Q: What chemical problem does this site pose?

A: The target, the PIN domain nuclease of a Streptacidiphilus jiangxiensis toxin-antitoxin system, presents greasy helical side chains among acidic ones. A binder must cover the former without stranding the latter away from water or polar partners. All structures and outcomes here are computed, not measured.

Q: The target sequence is: MTSSSLRAVPDASAVLAFVFDEQGAHAVEQLLPVSAIGTDNLTEVLVRCHARGYQRTGQELAADLQALGLQVVNGTTADQAARAAELVHLSKLEKDKHNGRTLARGDGQALALAERLGLPVVTGDTLWTELQHLVQVQIALFR

The starting nanobody is: DVQLVESGGGLVQPGGSLRLSCAASESIFSGGAMAWYRQGPGEQRELVAVILSDGGTNYADSVKGRFTISRDNAKNMVYLLMSNLRPEDTAVYYCNRFAAEPWGQGTQVTVSS

The two are predicted to dock like this:
């Protein structure tokens, strides 16, 4: 990884869309070489790949993604963990405004990482755009 | 049906060159990033090179400077030009959309004096 120019934090949905060639995969393809992901969100990607019948190991897929340029951020700071929990909590306080939808733990983790790095987050989940007022970084839809 | 066909492998002396070709179906090729992988005897399959839909490339450290991936979008073809080949490059080479399954049969490259 010779580039220091990170541009985005994709959530698990974005990475999955790329791996399985779903709607928006091309946009994610352009971003992955300049993207960062936390280990918790990488775990979610790998679990969901296997749930969908992916046969290669998680270690093999993780190596491929890193070879493409995806930077895996090891470790979560206590401030980052607390922020992720706060975002999940705040989303629950507003759930009636969003048809009962709230952020999952992994969603909060991706958003908190993006805030820590000062980077936009990329997701396929429209709920996140409705929660833009809660976060300190831009939220972009890849599809 | 198999929608990927790799070709161009063979026996070559150390220091030699080969050009691998991959014919891909339109649906696979237009889906974005294409890659070459290889699997040597007793080894895990590893990514060798990737080429994005816009032409951007990345290579495994072990082949940088010796291998060149390219694509021809009009023909739905991906190529791997291998130069200065070494015995450790001996492997079955596979082409596919990046990270995709399933795999084709691959093409054997053997580098032997």
């Amino acid at each position: 990884m010779t580039s220091s120019s990170l541009r985005a934090v994709p959530d698990a949905s974005a990475v999955l869309a790329f791996v399985f060639d779903e709607q928006g995969a091309h946009a994610v393809e352009q971003l992955l070489p300049v993207s960062a992901i936390g280990t918790d969100n990488l775990t979610e990607v790998l679990v969901r790949c296997h749930a969908r019948g992916y046969q290669r190991t998680g270690q093999e897929l993780a190596a491929d993604l890193q070879a493409l340029g995806l930077q895996v951020v090891n470790g979560t700071t206590a401030d980052q963990a607390a922020r992720a929990a706060e975002l999940v909590h705040l989303s629950k306080l507003e759930k009636d405004k969003h048809n009962g939808r709230t952020l999952a733990r992994g969603d909060g983790q991706a958003l908190a990482l993006a805030e820590r790095l000062g980077l936009p987050v990329v997701t396929g989940d429209t709920l996140w755009t409705e929660l833009q007022h809660l976060v300190q970084v831009q939220i972009a839809l890849f599809r | 049906d198999v929608q990927l066909v790799e070709s161009g492998g063979g026996l070559v002396q150390p220091g030699g060159s080969l050009r691998l070709s991959c014919a891909a179906s339109e649906s696979i090729f237009s889906g974005g990033a294409m890659a070459w992988y290889r699997q040597g005897p007793g080894e895990q399959r590893e990514l060798v090179a990737v080429i994005l839909s816009d032409g951007g490339t990345n290579y495994a450290d072990s082949v940088k400077g010796r291998f060149t991936i390219s694509r021809d979008n009009a023909k739905n073809m991906v190529y791997l030009l291998m130069s200065n080949l070494r015995p450790e490059d001996t492997a079955v080479y596979y082409c596919n959309r990046f990270a995709a399954e399933p795999w084709g049969q691959g093409t054997q490259v053997t580098v032997s004096s």

Numbering runs sequentially along each chain. The first step is L52→F/A99→S in the binder. L52 in CDR2 rests against the target's E29, and the backbone of A99 in CDR3 hydrogen-bonds to the target's Y54. How would engagement change?

A: It is predicted to weaken sharply, with no reliable pose to explain why. The starting design remains the current lead.

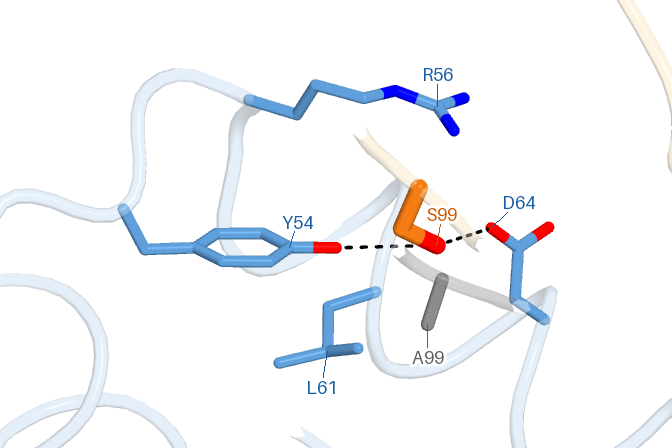
A99→S near the target's Y54, R56, L61 and D64, with the old side chain gray, the new one orange and target residues blue. Dashes in these pictures mark polar contacts in a single prediction; the text goes by what most predictions agree on, which may be fewer bonds.

Q: G31 in CDR1 grazes the target's D21 and E29, while S53 in CDR2 hydrogen-bonds to H26, E29 and Q30. Is G31→R/S53→I an improvement?

A: No, it's a predicted step backward. R31 gains a salt bridge to the target's D21 and a backbone bond to H26, but I53 keeps only its backbone bond to E29. Losing the hydroxyl may outweigh those gains.

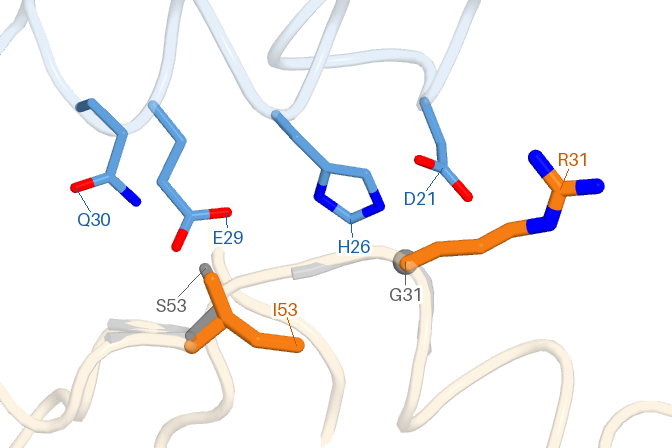
G31→R/S53→I near the target's D21, H26, E29 and Q30.

Q: What's the verdict on L52→T/R97→Y? L52 touches the target's E29; R97 in CDR3 lies against D21 and hydrogen-bonds to the F18 and V19 backbone.

A: Unfavorable: much weaker predicted binding. No dependable pose emerges, so the cause is unclear.

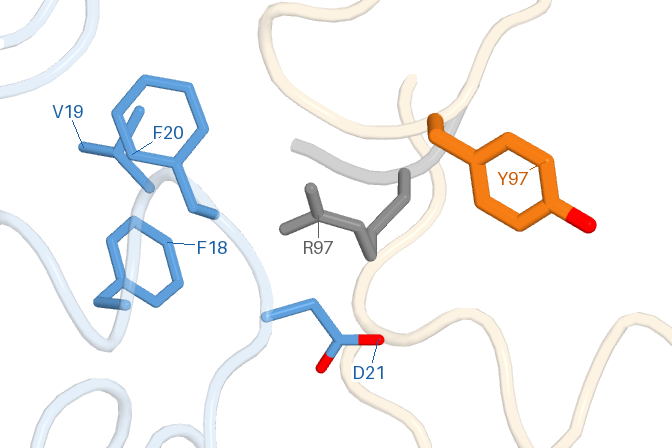
R97→Y near the target's F18, V19, F20 and D21.

Q: A33 in CDR1 contacts the target's F18 and E29, and F98 in CDR3 covers F18, D64, L65 and L68. How would A33→K/F98→M affect engagement?

A: It weakens in the model. K33 bonds to the target's F18 and V19 backbone, while M98 misses both leucines. The binder shifts, perhaps to accommodate lysine, and its S53 and N58 lose hydrogen bonds.

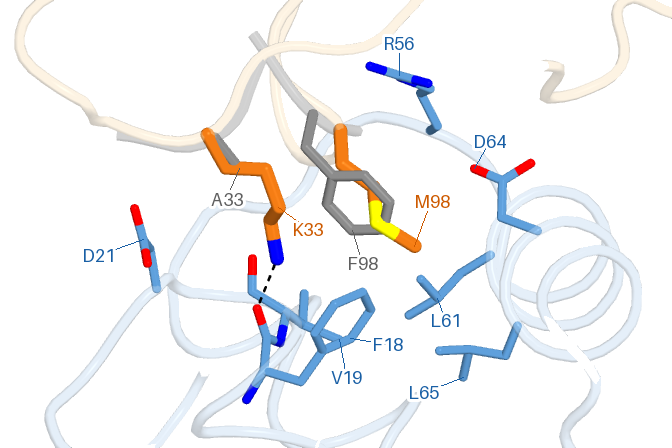
A33→K/F98→M near the target's F18, V19, D64 and L65, with the earlier binder overlaid.

Q: Does G31→T/G32→I improve on the current lead? Both CDR1 glycines skim the target's E29, and G31 also skims D21.

A: No, it's predicted to be on par. Both new side chains only brush the target, apparently adding bulk without useful contact.

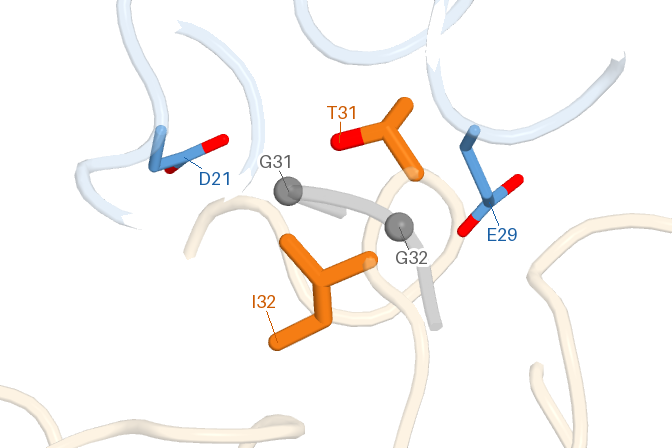
G31→T/G32→I near the target's D21 and E29.

Q: And the verdict on L52→W/R97→G, replacing the leucine against the target's E29 and the arginine bonded to its F18 and V19 backbone?

A: Unfavorable: far weaker computed binding, with no trustworthy pose. Glycine cannot supply arginine's bonds and tryptophan may crowd the interface, but neither effect is isolated.

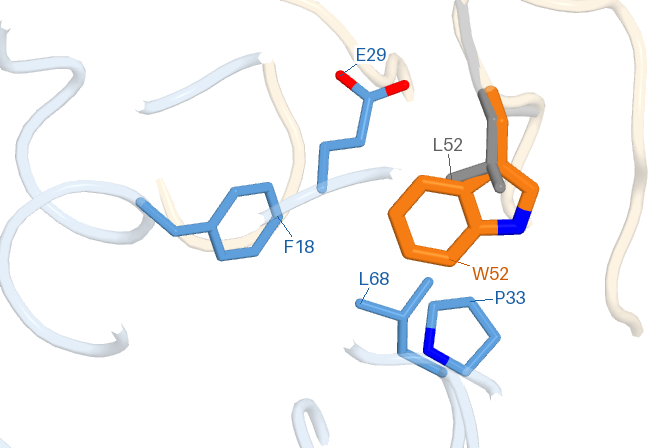
L52→W near the target's F18, E29, P33 and L68, placed on the earlier pose.

Q: G32 skims the target's E29. E101 in CDR3 lies along Y54 and Q55, bonding to the Q55 and R56 backbone. What would G32→E/E101→D do to engagement?

A: The prediction is a steep loss, without a credible pose. Possibly E32 is repelled by the target's acids, or the shorter D101 cannot reach its partners.

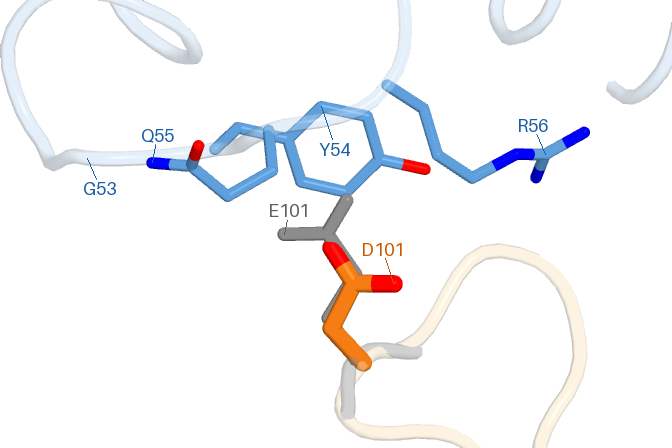
E101→D near the target's G53, Y54, Q55 and R56, placed on the earlier pose.

Q: Is R97→T/F98→L an improvement? R97 bonds to the target's F18 and V19 backbone, and F98 covers F18, D64, L65 and L68.

A: No, it's modelled as about equal, in a different pose. T97 just grazes the target's R56; L98 touches F18 and D64 and makes a backbone bond to Y54. The new arrangement may compensate for the lost contacts.

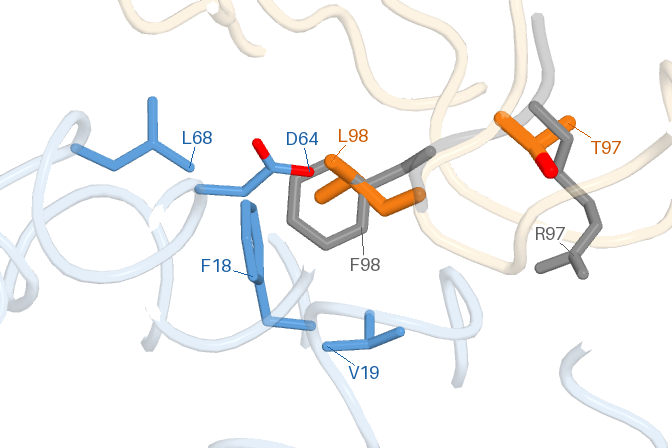
R97→T/F98→L near the target's F18, V19, D64 and L68, with the earlier binder overlaid.

Q: V50 in CDR2 meets the target's L68 at the hydrophobic patch under F98. What's the verdict on V50→F/F98→R?

A: Unfavorable: much weaker predicted binding, and no convincing pose. Burying a charge on that patch could be costly, as could the extra bulk at position 50.

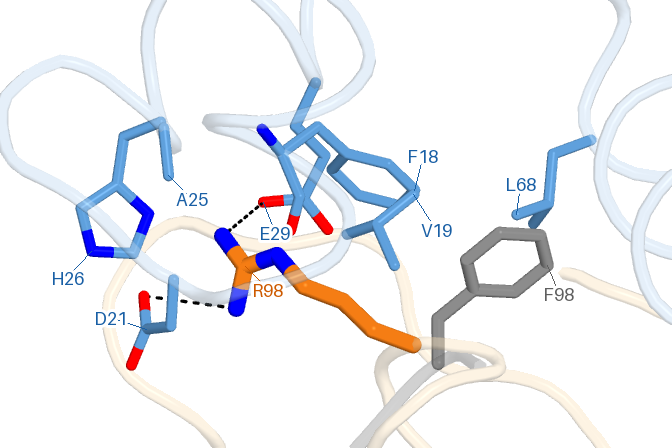
F98→R near the target's F18, V19, E29 and L68.

Q: S53 bonds to the target's H26, E29 and Q30, and neighboring D54 brushes the last two. How would S53→G/D54→S alter engagement?

A: It is expected to weaken. Neither new residue holds a lasting contact, and the binder's Y37, R97 and A99 each lose one. Serine may help anchor the wider interface.

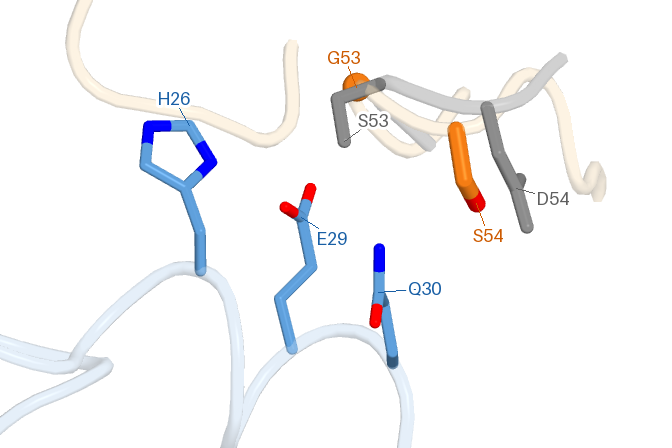
S53→G/D54→S near the target's H26, E29 and Q30.

Q: Is G32→L/A99→V an improvement? G32 scarcely meets the target's E29, and A99 offers a backbone bond to Y54.

A: Yes, a large predicted improvement, and it becomes the current lead. L32 settles against the target's D21, A25 and H26. V99 keeps the backbone bond and adds packing with V19, L61 and D64. Both plausibly fill unused space, outweighing lost contacts between binder V50 and target L68, and binder F98 and target L65.

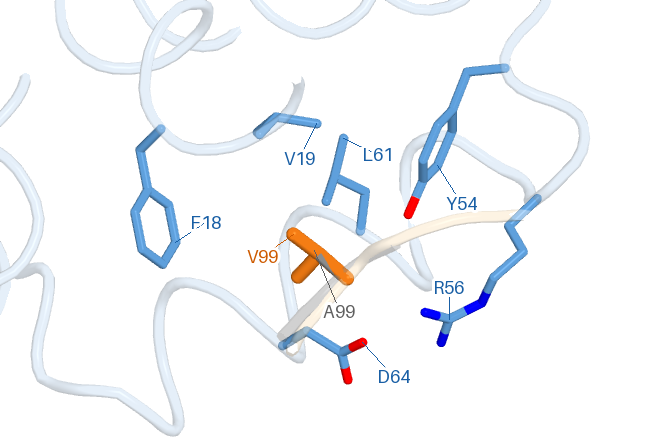
A99→V near the target's V19, Y54, L61 and D64.

Q: In this lead, L52 touches the target's E29 and L68, and S53 bonds to H26 and E29. What's the verdict on L52→Y/S53→P?

A: Unfavorable: far weaker modelled binding, with no reliable pose. Proline lacks both a hydroxyl and a backbone NH, which may matter alongside tyrosine's bulk.

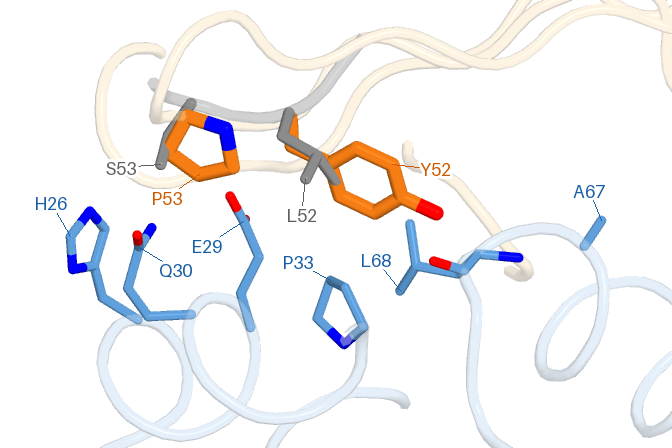
L52→Y/S53→P near the target's H26, E29, Q30 and L68, placed on the earlier pose.

Q: How would G31→R/L32→K change engagement? G31 grazes the target's H26, and the binder's L32 lies against D21, A25 and H26.

A: It is predicted to strengthen, making this the current lead. K32 forms a salt bridge with the target's D21, while R31 packs against and bonds to H26, which the binder's S53 releases. Positive charge probably suits this acidic edge. G31→R also appeared in a weaker variant, so context matters.

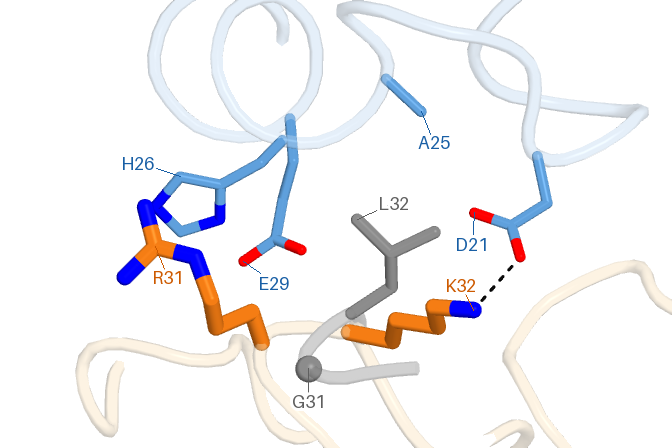
G31→R/L32→K near the target's D21, A25, H26 and E29.

Q: S53 bonds to the target's E29, and E101 to the Q55 and R56 backbone. Does S53→T/E101→Q improve matters?

A: No, it's a computed step backward. T53 keeps the bonds to the target's E29 and adds packing; Q101 trades the R56 backbone for that of G53. These contacts don't clearly explain the loss.

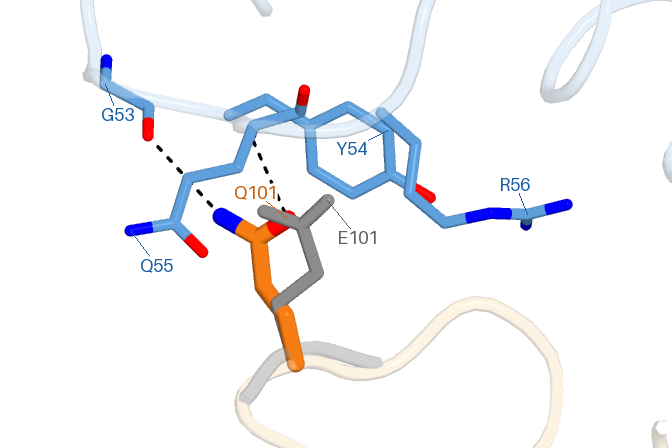
E101→Q near the target's G53, Y54, Q55 and R56.

Q: What's the verdict on L52→M/N58→L? L52 touches the target's E29 and L68, and N58 in CDR2 bonds to the A67 backbone.

A: Unfavorable: much weaker predicted binding. The binder shifts, putting M52 on the target's F18 and D21, and L58 on F18, E29, P33 and L68. Binder R31 loses H26. The hydrophobic patch may draw L58 in at the expense of polar contacts.

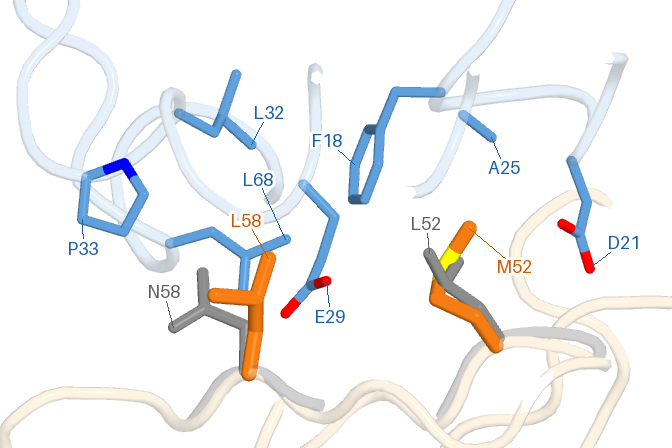
L52→M/N58→L near the target's F18, D21, E29, P33 and L68, with the earlier binder overlaid.

Q: R31 packs against and bonds to the target's H26, and N58 bonds to the A67 backbone. How would R31→N/N58→H affect engagement?

A: It is essentially unchanged in the model, so the current lead stays. N31 keeps the backbone bond to the target's H26, and H58 replaces the binder's V50 against L68. Both old side chains may be dispensable, or the changes may offset each other.

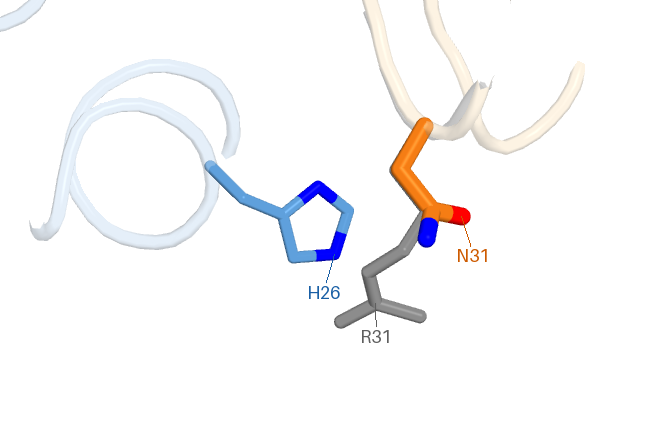
R31→N near the target's H26.

Q: Is K32→N/L52→F an improvement? K32 pairs with the target's D21, and L52 touches E29 and L68.

A: No, it's a large predicted step backward, without a dependable pose. Asparagine cannot form the salt bridge, but L52→F has accompanied a steep loss before.

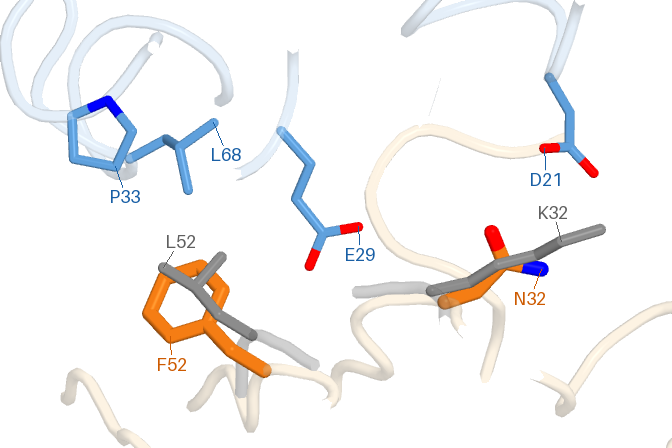
K32→N/L52→F near the target's D21, E29, P33 and L68.

Q: And the verdict on K32→R/R97→S? Both old residues contact the target's D21, and R97 bonds to the F18 and V19 backbone.

A: Unfavorable: far weaker computed binding. R32 keeps the salt bridge, but S97 finds no stable partner, and the binder shifts, taking its L52 off the target's E29. R97 may help hold this pose.

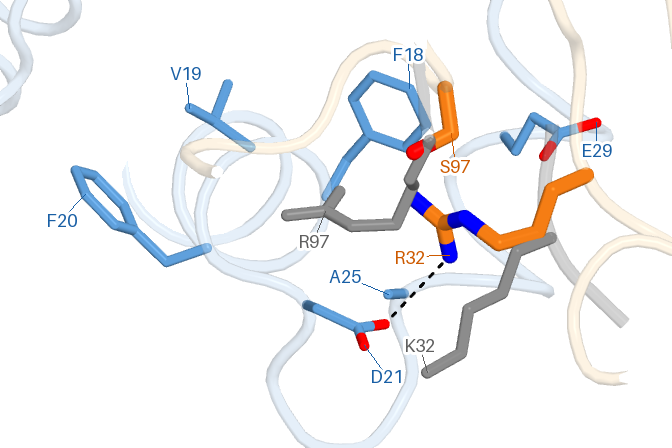
K32→R/R97→S near the target's F18, V19, D21 and E29.

Q: Which design is best overall?

A: The one carrying G31→R/G32→K/A99→V, predicted to bind far better than the start, with a confidently modelled interface.

Its sequence is: DVQLVESGGGLVQPGGSLRLSCAASESIFSRKAMAWYRQGPGEQRELVAVILSDGGTNYADSVKGRFTISRDNAKNMVYLLMSNLRPEDTAVYYCNRFVAEPWGQGTQVTVSS

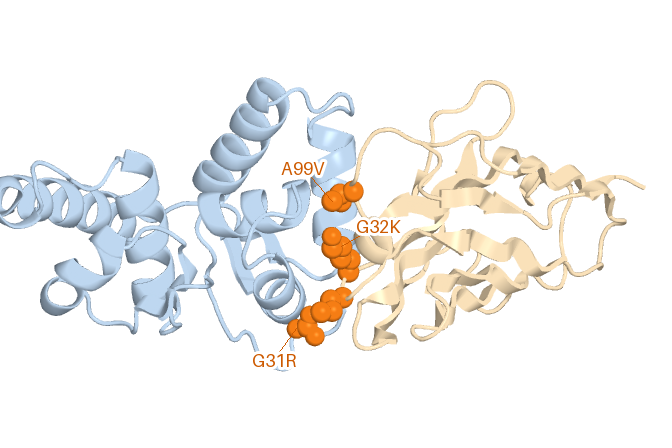
The final complex, with the target pale blue, the binder pale orange and side chains differing from the start as orange spheres.

Q: What does this target want from a binder?

A: The predictions favor hydrophobic side chains over the target's F18, V19, L61 and L68, supplied by the binder's F98, V99, V50 and L52. Around them belong polar partners: binder K32 for target D21, S53 for E29, Y37 for D64, and R97 and E101 for exposed backbone. Binder positions 31 and 58 seem more flexible.

Changes always came in pairs, so individual credit is uncertain. Still, every variant replacing L52 or S53 fared worse, as did those replacing R97, apart from one that adopted another pose. The predictions also discourage charge at binder position 98, acid at 32, a long side chain at 33 and changes to E101.